A binder for this site has to cover two kinds of chemistry at once. The target, a substrate-binding domain-containing protein from uncultured Dubosiella sp., offers a helix rich in alanine, glycine and other nonpolar residues, and beside it a strand and loops where charges, exposed backbone and hydrophobic side chains are mixed together. Every structure and outcome described here is a computed prediction, and none has been confirmed by experiment.

The target sequence: MQHDTETISVDNDNFSAAYDACKYLIEHGHKQIGYIGLDSSLAFSARRKQGYQMALLEHDLALTAGHCMEFDPTDEQKVQALHDMLTQKNRPTALLVVDDLLALAINQLCRQFGLHVPEDVSIVSFNNSVFAKLSIPSLTSVDIHARQLGIEAALQAINHLETPDLTPSKVIVPYSLVERDSVKTL

The starting design, a 67-residue minibinder: NREEKIEKVFKLFPSIMKNKSDFFGDPELFEEIAYGFLLVVMKYNSEEVLKRYADEFEDFIEDVRLQ

Here is the predicted structure of the unmutated complex.
Amino acid sequence: MQHDTETISVDNDNFSAAYDACKYLIEHGHKQIGYIGLDSSLAFSARRKQGYQMALLEHDLALTAGHCMEFDPTDEQKVQALHDMLTQKNRPTALLVVDDLLALAINQLCRQFGLHVPEDVSIVSFNNSVFAKLSIPSLTSVDIHARQLGIEAALQAINHLETPDLTPSKVIVPYSLVERDSVKTL
Amino acid sequence: NREEKIEKVFKLFPSIMKNKSDFFGDPELFEEIAYGFLLVVMKYNSEEVLKRYADEFEDFIEDVRLQ
Repeated sequence: MQHDTETISVDNDNFSAAYDACKYLIEHGHKQIGYIGLDSSLAFSARRKQGYQMALLEHDLALTAGHCMEFDPTDEQKVQALHDMLTQKNRPTALLVVDDLLALAINQLCRQFGLHVPEDVSIVSFNNSVFAKLSIPSLTSVDIHARQLGIEAALQAINHLETPDLTPSKVIVPYSLVERDSVKTL
Repeated sequence: NREEKIEKVFKLFPSIMKNKSDFFGDPELFEEIAYGFLLVVMKYNSEEVLKRYADEFEDFIEDVRLQ
């Protein structure tokens, strides 16, 4: 029997996760919220960007193209673009950042720009990795429940091999938001 | 055959998680995923079976750590 691995997947609901993270920032009073993604990431990052955009739309907030970028902290042009975004008149007061490591780098760059998290810019990130805990301030971050992703991947692989025609090929693992110290209430 | 299914399960993991691999630049994140995966495999298998696949098991963990 030919196994088609493209029919098996385990993931979070990336649209809803980003929607809820952006809504959290909106509920803390932020009206100018940016989205920072990775250069190499198109698929899951597109779903998260759409969730962010929908949260703004449903709360009657403007979509500002200059508040979204793909970021690489080793690229001097990207670092300059981030500086410009955060110092312009219509700057975002909060950023939704695609992962904790990138958020840690952005926090450090903010200090070099003379900006402080959360006082000048708030940050919510994804993954709830050790980098979210090590950051100063520690990062409010979406927990993707990585252990549960592994559990479900094994269960789906076993189920697929034992009952391939009757097993759902896509499983969505819940996420949760872990509040820390990187978000200022306005 | 249970041993053949275990081998196929380990071989399926990269494919199942491939579309989401961009999340996994963090070694600790990959280790948590791998640990959850192994908890299930261990529950359904004996220690003797796991020892027979020790090379694949250790390679899997090392791949997680090196990403």

The binder's first and third helices lie along the nonpolar target helix, which runs from Ala146 to Glu162. Its short second helix and the flanking loops face the mixed region around the target's Asp11, Phe44 and Arg48. Each mutant is compared with the parent, meaning the best design so far, and all swaps are in the binder.

The first mutant combines E32P and F37Y, and it ranks lower than the parent. Both swaps are in the third helix, where Glu32 forms a salt bridge with the target's Arg147 and Phe37 rests on Gly150, Ala153 and Ala154. The mutant has no reliable docked structure, so any explanation is an inference. Proline removes the charge and a helical backbone hydrogen bond, while tyrosine brings a hydroxyl to a nonpolar patch.

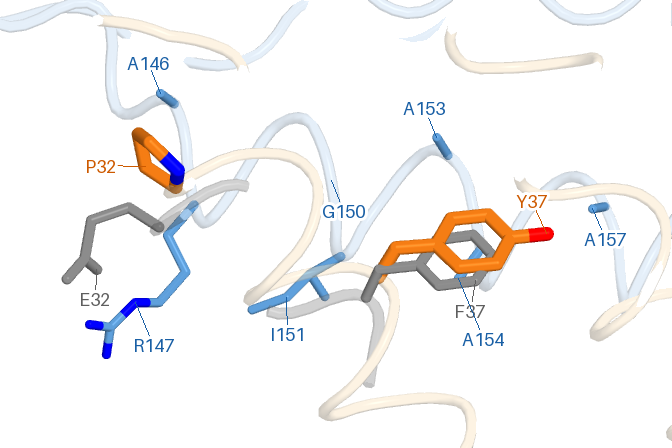
E32P and F37Y near the target's Arg147, Gly150 and Ala153, with old side chains in gray, new ones in orange and target residues in blue. Dashes in these pictures mark polar contacts in a single prediction; the description keeps to bonds found in a majority of the models.

Pairing M17L with E32W is predicted to weaken binding. Met17, in the parent's first helix, touches the target's Ala153, and the mutant cannot be placed with confidence. Branched leucine may fit less easily than flexible methionine, and tryptophan, like proline, gives up the salt bridge to the target's Arg147.

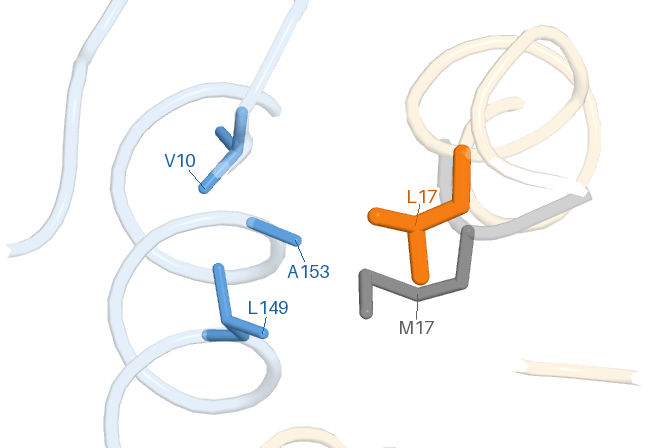
M17L beside the target's Val10, Leu149 and Ala153.

F13W with L39W is disfavored by the calculation. In the parent, Phe13 of the first helix sits against the target's Ala153, and Leu39 of the third only grazes Arg147. No convincing complex emerges, perhaps because the bulky indole rings crowd helices that already lie close together.

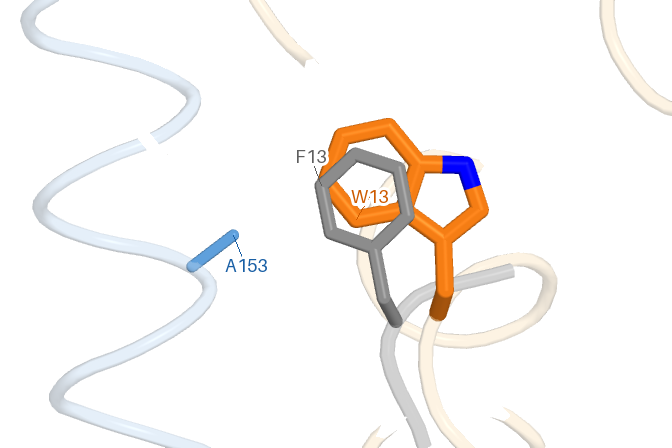
F13W next to the target's Ala153.

D22Q and E28S together leave the ranking about where it was. In the second helix, Gln22 lies against the target's Phe44, which the shorter Asp22 hardly reached, while the binder's Phe23 leaves that ring and gains the target's Leu149. In the third helix, Ser28 keeps little of the contact that Glu28 had with the target's Val130. The gains and losses may simply cancel, and neither swap is kept.

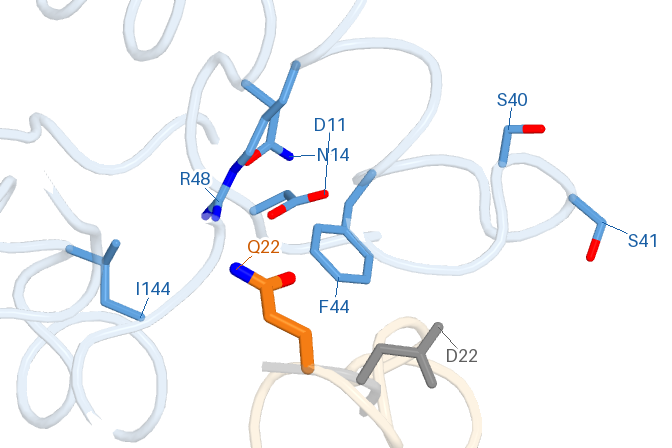
D22Q among target residues including Phe44, Arg48 and Ile144.

A mutant carrying K20Y and F37H is expected to reduce affinity. The parent's Lys20, in the loop after the first helix, makes a salt bridge with the target's Asp11, which tyrosine cannot do. Histidine puts a smaller, polar ring where Phe37 covered the target's glycine and alanines. The binding mode becomes uncertain, and either swap could be responsible.

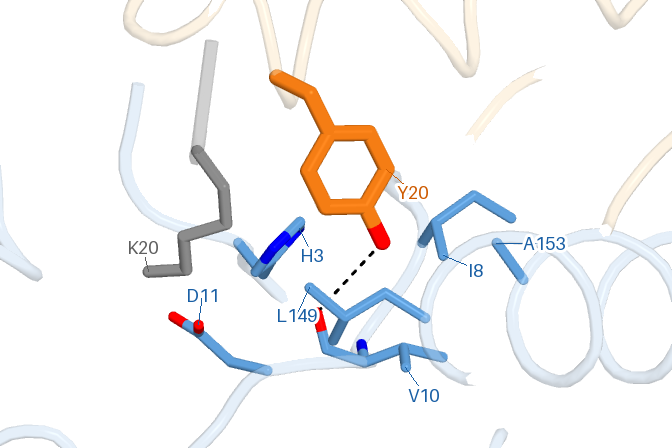
K20Y near the target's Val10, Asp11 and Leu149.

F23D plus V40N also ranks lower. Phe23 in the second helix leans on the target's Phe44 and Arg48, and Val40 in the third nestles among Ile151, Ala154 and Leu155. There is no dependable model of the new contacts, but both swaps replace a hydrophobic group with a polar one. Burying such groups without partners usually carries a cost, since they must shed their water.

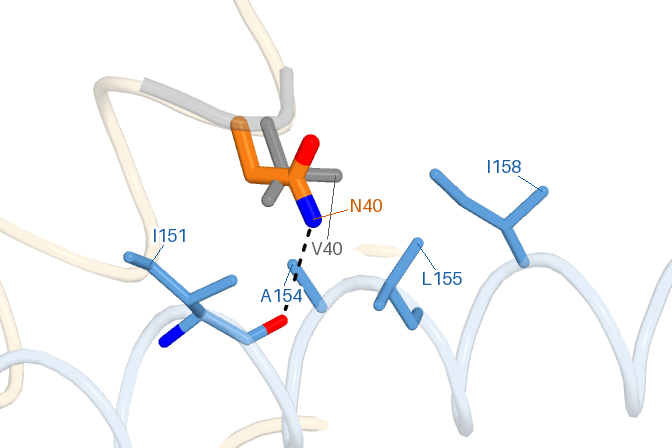
V40N facing the target's Ile151, Ala154, Leu155 and Ile158.

With I16S and G36T, binding is predicted to weaken sharply. The parent's Ile16, in the first helix, spans the target's strand region (Ile8, Ser9, Val10) and its helix (Ala153, Ala157), and serine is too small and polar to fill that space. Gly36 in the third helix passes close to the target's Arg147, Gly150 and Ile151, where a branched threonine may not fit. A cavity and a clash are both plausible, though no trustworthy pose is available to tell them apart.

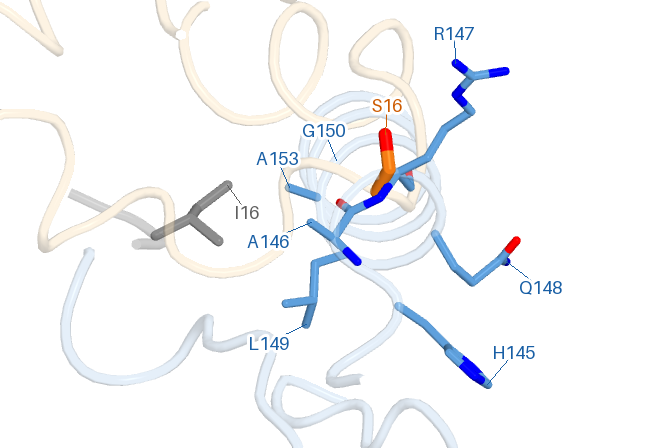
I16S, with the mutant laid onto the parent's pose and target residues including Leu149, Gly150 and Ala153 drawn.

The calculation disfavors K5M combined with F13W. Lys5, early in the first helix, only brushes the target's Leu161 and Glu162, and methionine would remove any attraction to that glutamate. Again the complex is poorly defined. Tryptophan at position 13 has now accompanied a drop with two different partners, which casts suspicion on its size without proving the case.

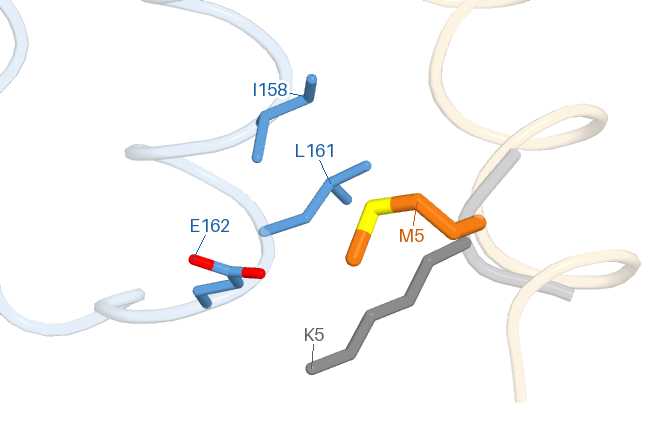
K5M near the target's Ile158, Leu161 and Glu162.

L12V alongside F37H is expected to reduce affinity. Leu12 reaches from the first helix to the target's Ala157 and Leu161, and the shorter valine may fall short, although the mutant's placement is too uncertain to check. Every mutant with a more polar ring at position 37 has ranked lower, consistent with a preference for phenylalanine, but each carried another swap too.

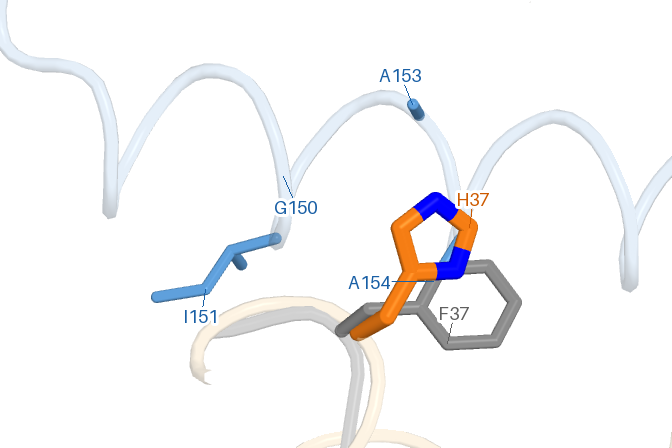
F37H over the target's Gly150, Ile151, Ala153 and Ala154.

D22E with D26N makes no clear difference to predicted binding. Glu22, one methylene longer than aspartate, reaches the target's Phe44 and forms a salt bridge with Arg48. In the loop after the second helix, however, Asn26 loses the hydrogen bond to the target's Ser129 and the contact with Phe131 that Asp26 had. The binder's Ser15 and Phe23 also slip off the target's Thr5 and Phe44, respectively. This looks like an even trade, and the starting design remains the parent.

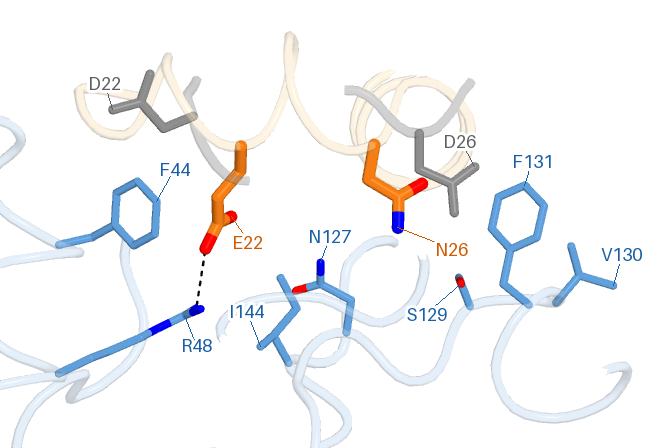
D22E and D26N among the target's Phe44, Arg48, Ser129 and Phe131.

Combining K20N with D22E is predicted to strengthen binding. Asn20 gives up the lysine's salt bridge to the target's Asp11 and hydrogen-bonds to the backbone of Val10, a job that suits a short amide. Glu22 again settles against the target's Phe44. The first helix gains contacts as well, Leu12 with the target's Thr5 and His160, and Ile16 with Gln156. The lysine's salt bridge is evidently dispensable here, though neither swap can claim the gain alone. Both pass into the new parent.

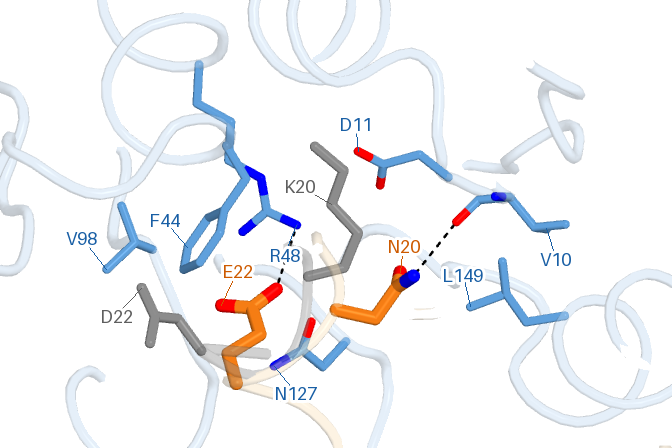
K20N and D22E near the target's Val10, Asp11, Phe44 and Arg48.

On that background, S15D with S21D ranks lower. Ser15, in the first helix, hydrogen-bonded to the backbone of the target's Thr5, and Asp15 still bonds to that residue. In the second helix, Ser21 had no consistent partner, whereas Asp21 touches the target's Leu42 and bonds to the backbone of Ala43. The binder's Glu22 and Asp26 gain hydrogen bonds too, but its Phe23 loses the target's Ile144 and Leu149, and its Leu29 loses Asn127. The lost packing may outweigh the new polar contacts.

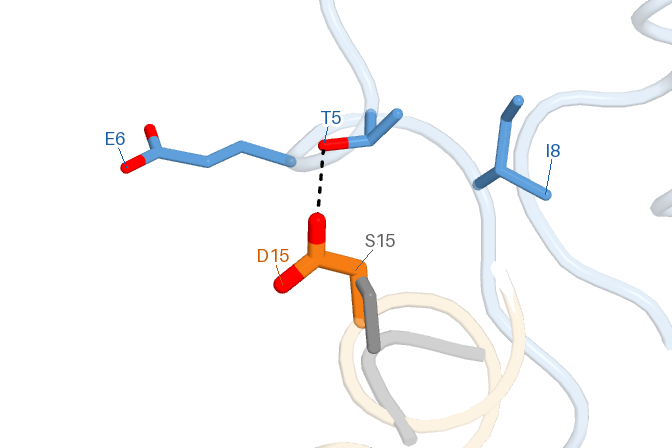
S15D beside the target's Thr5, Glu6 and Ile8.

N19S and G25Y together are favored by the calculation. In the loop, Asn19 merely touched the target's Asp11, and Ser19 hydrogen-bonds to it. In the second helix, Gly25 made no lasting contact, and Tyr25 spreads its ring over the target's Leu38, Leu42 and Phe44. The binder's Asn20 now bonds to the target's Asp11 and Asn12, and its Ser21 to the backbone of Phe44, while the first helix loses contacts with Thr5 and the touch of Met17 on Ala153. Covering an unused hydrophobic patch and adding hydrogen bonds could both contribute, and this mutant becomes the parent.

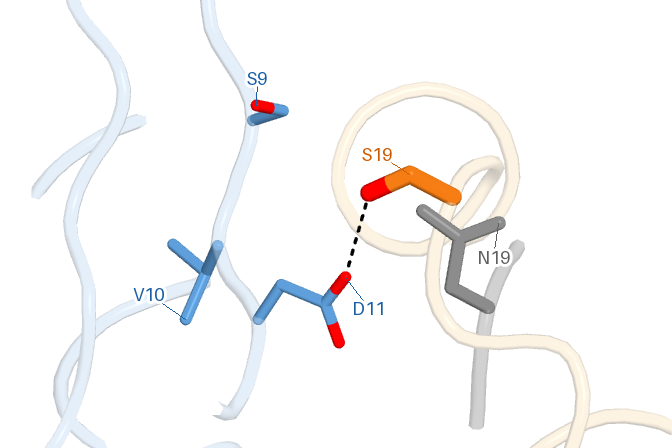
N19S next to the target's Ser9, Val10 and Asp11.

S21D paired with Y35K is expected to enhance affinity. Where Ser21 bonded to the backbone of the target's Phe44, Asp21 bonds to the backbone of both Ala43 and Phe44 and sits snugly against them. A carboxylate is well suited to backbone NH groups near the start of a helix, as these are. In the third helix, Lys35 lies along the target's Arg147 as Tyr35 did, but brings like charges together, so the contacts offer no clear case for it. The binder's Glu28 gains the target's Phe131, while its Glu32 loses packing against Ala146 and Arg147. Both swaps are carried forward. Since S21D also appeared in a lower-ranked mutant, any benefit from it may depend on its company.

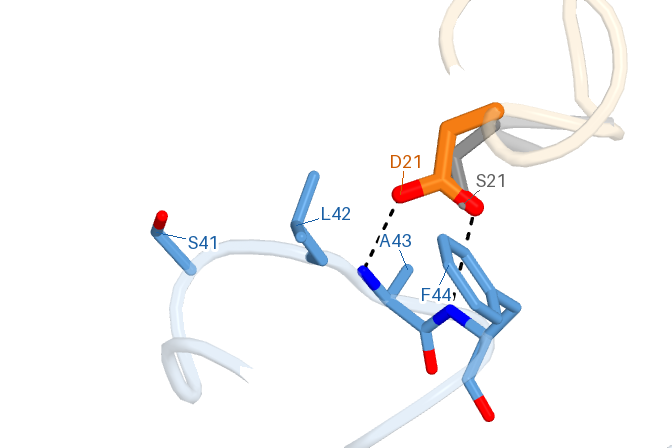
S21D against the target's Ser41, Leu42, Ala43 and Phe44.

S15D with Q67N leaves predicted affinity essentially unchanged. Ser15 now only skims the target's Ile8, and Asp15 is similarly loose near Thr5 and Ile8. Position 67, at the binder's C-terminus, has no stable contact as either amide. Both positions seem peripheral in this design, and the parent stays.

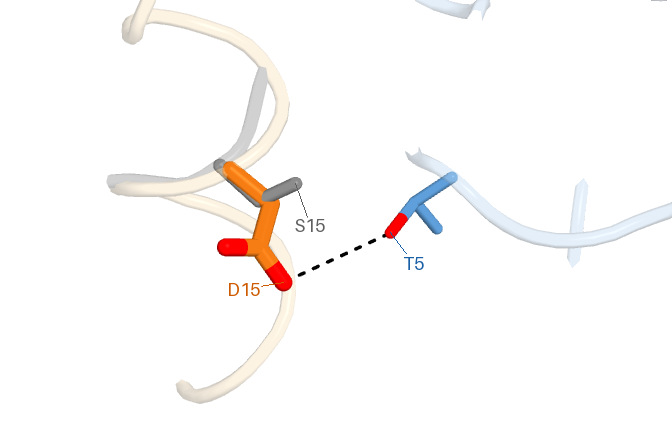
S15D near the target's Thr5.

The best design overall carries N19S, K20N, S21D, D22E, G25Y and Y35K. It ranks far higher than the start, and its interface is predicted with confidence.

Its sequence: NREEKIEKVFKLFPSIMKSNDEFFYDPELFEEIAKGFLLVVMKYNSEEVLKRYADEFEDFIEDVRLQ

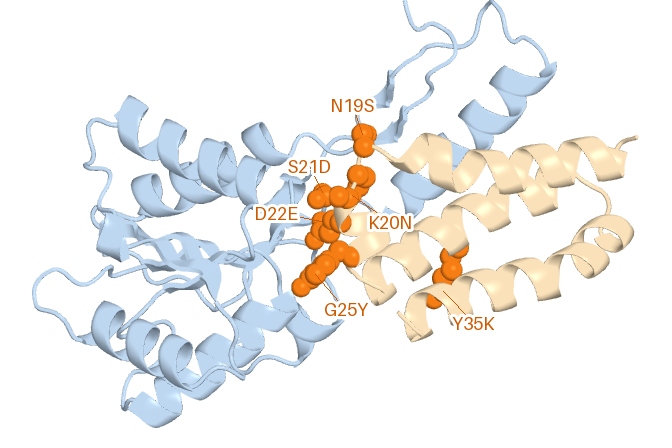
The whole final complex, with the target in pale blue, the binder in pale orange and side chains that differ from the start as orange spheres.

Against this target, the predictions favor a closely fitted nonpolar face on the long target helix. The binder supplies it with aliphatic side chains at Leu12, Ile16, Leu29, Ile33 and Val40, and aromatic rings at Phe13, Phe37 and Tyr44. Glu32 pairs with the target's Arg147 at one end, and Tyr44 hydrogen-bonds to its Glu162 at the other. Although the swaps were always paired, the lower-ranked mutants argue against shrinking this face, making it polar, adding bulk at positions 13 and 36, or putting proline or tryptophan at position 32.

The predicted gains cluster in binder positions 19 to 25, opposite the mixed region. There the calculation favors short hydrogen-bonding side chains at 19 and 20 for the target's Asp11 and Asn12, an aspartate at 21 for the backbone of Ala43 and Phe44, a glutamate at 22 long enough to reach Phe44 and Arg48, and an aromatic ring at 25 over Leu38, Leu42 and Phe44. New polar contacts look most useful when the packing around them holds.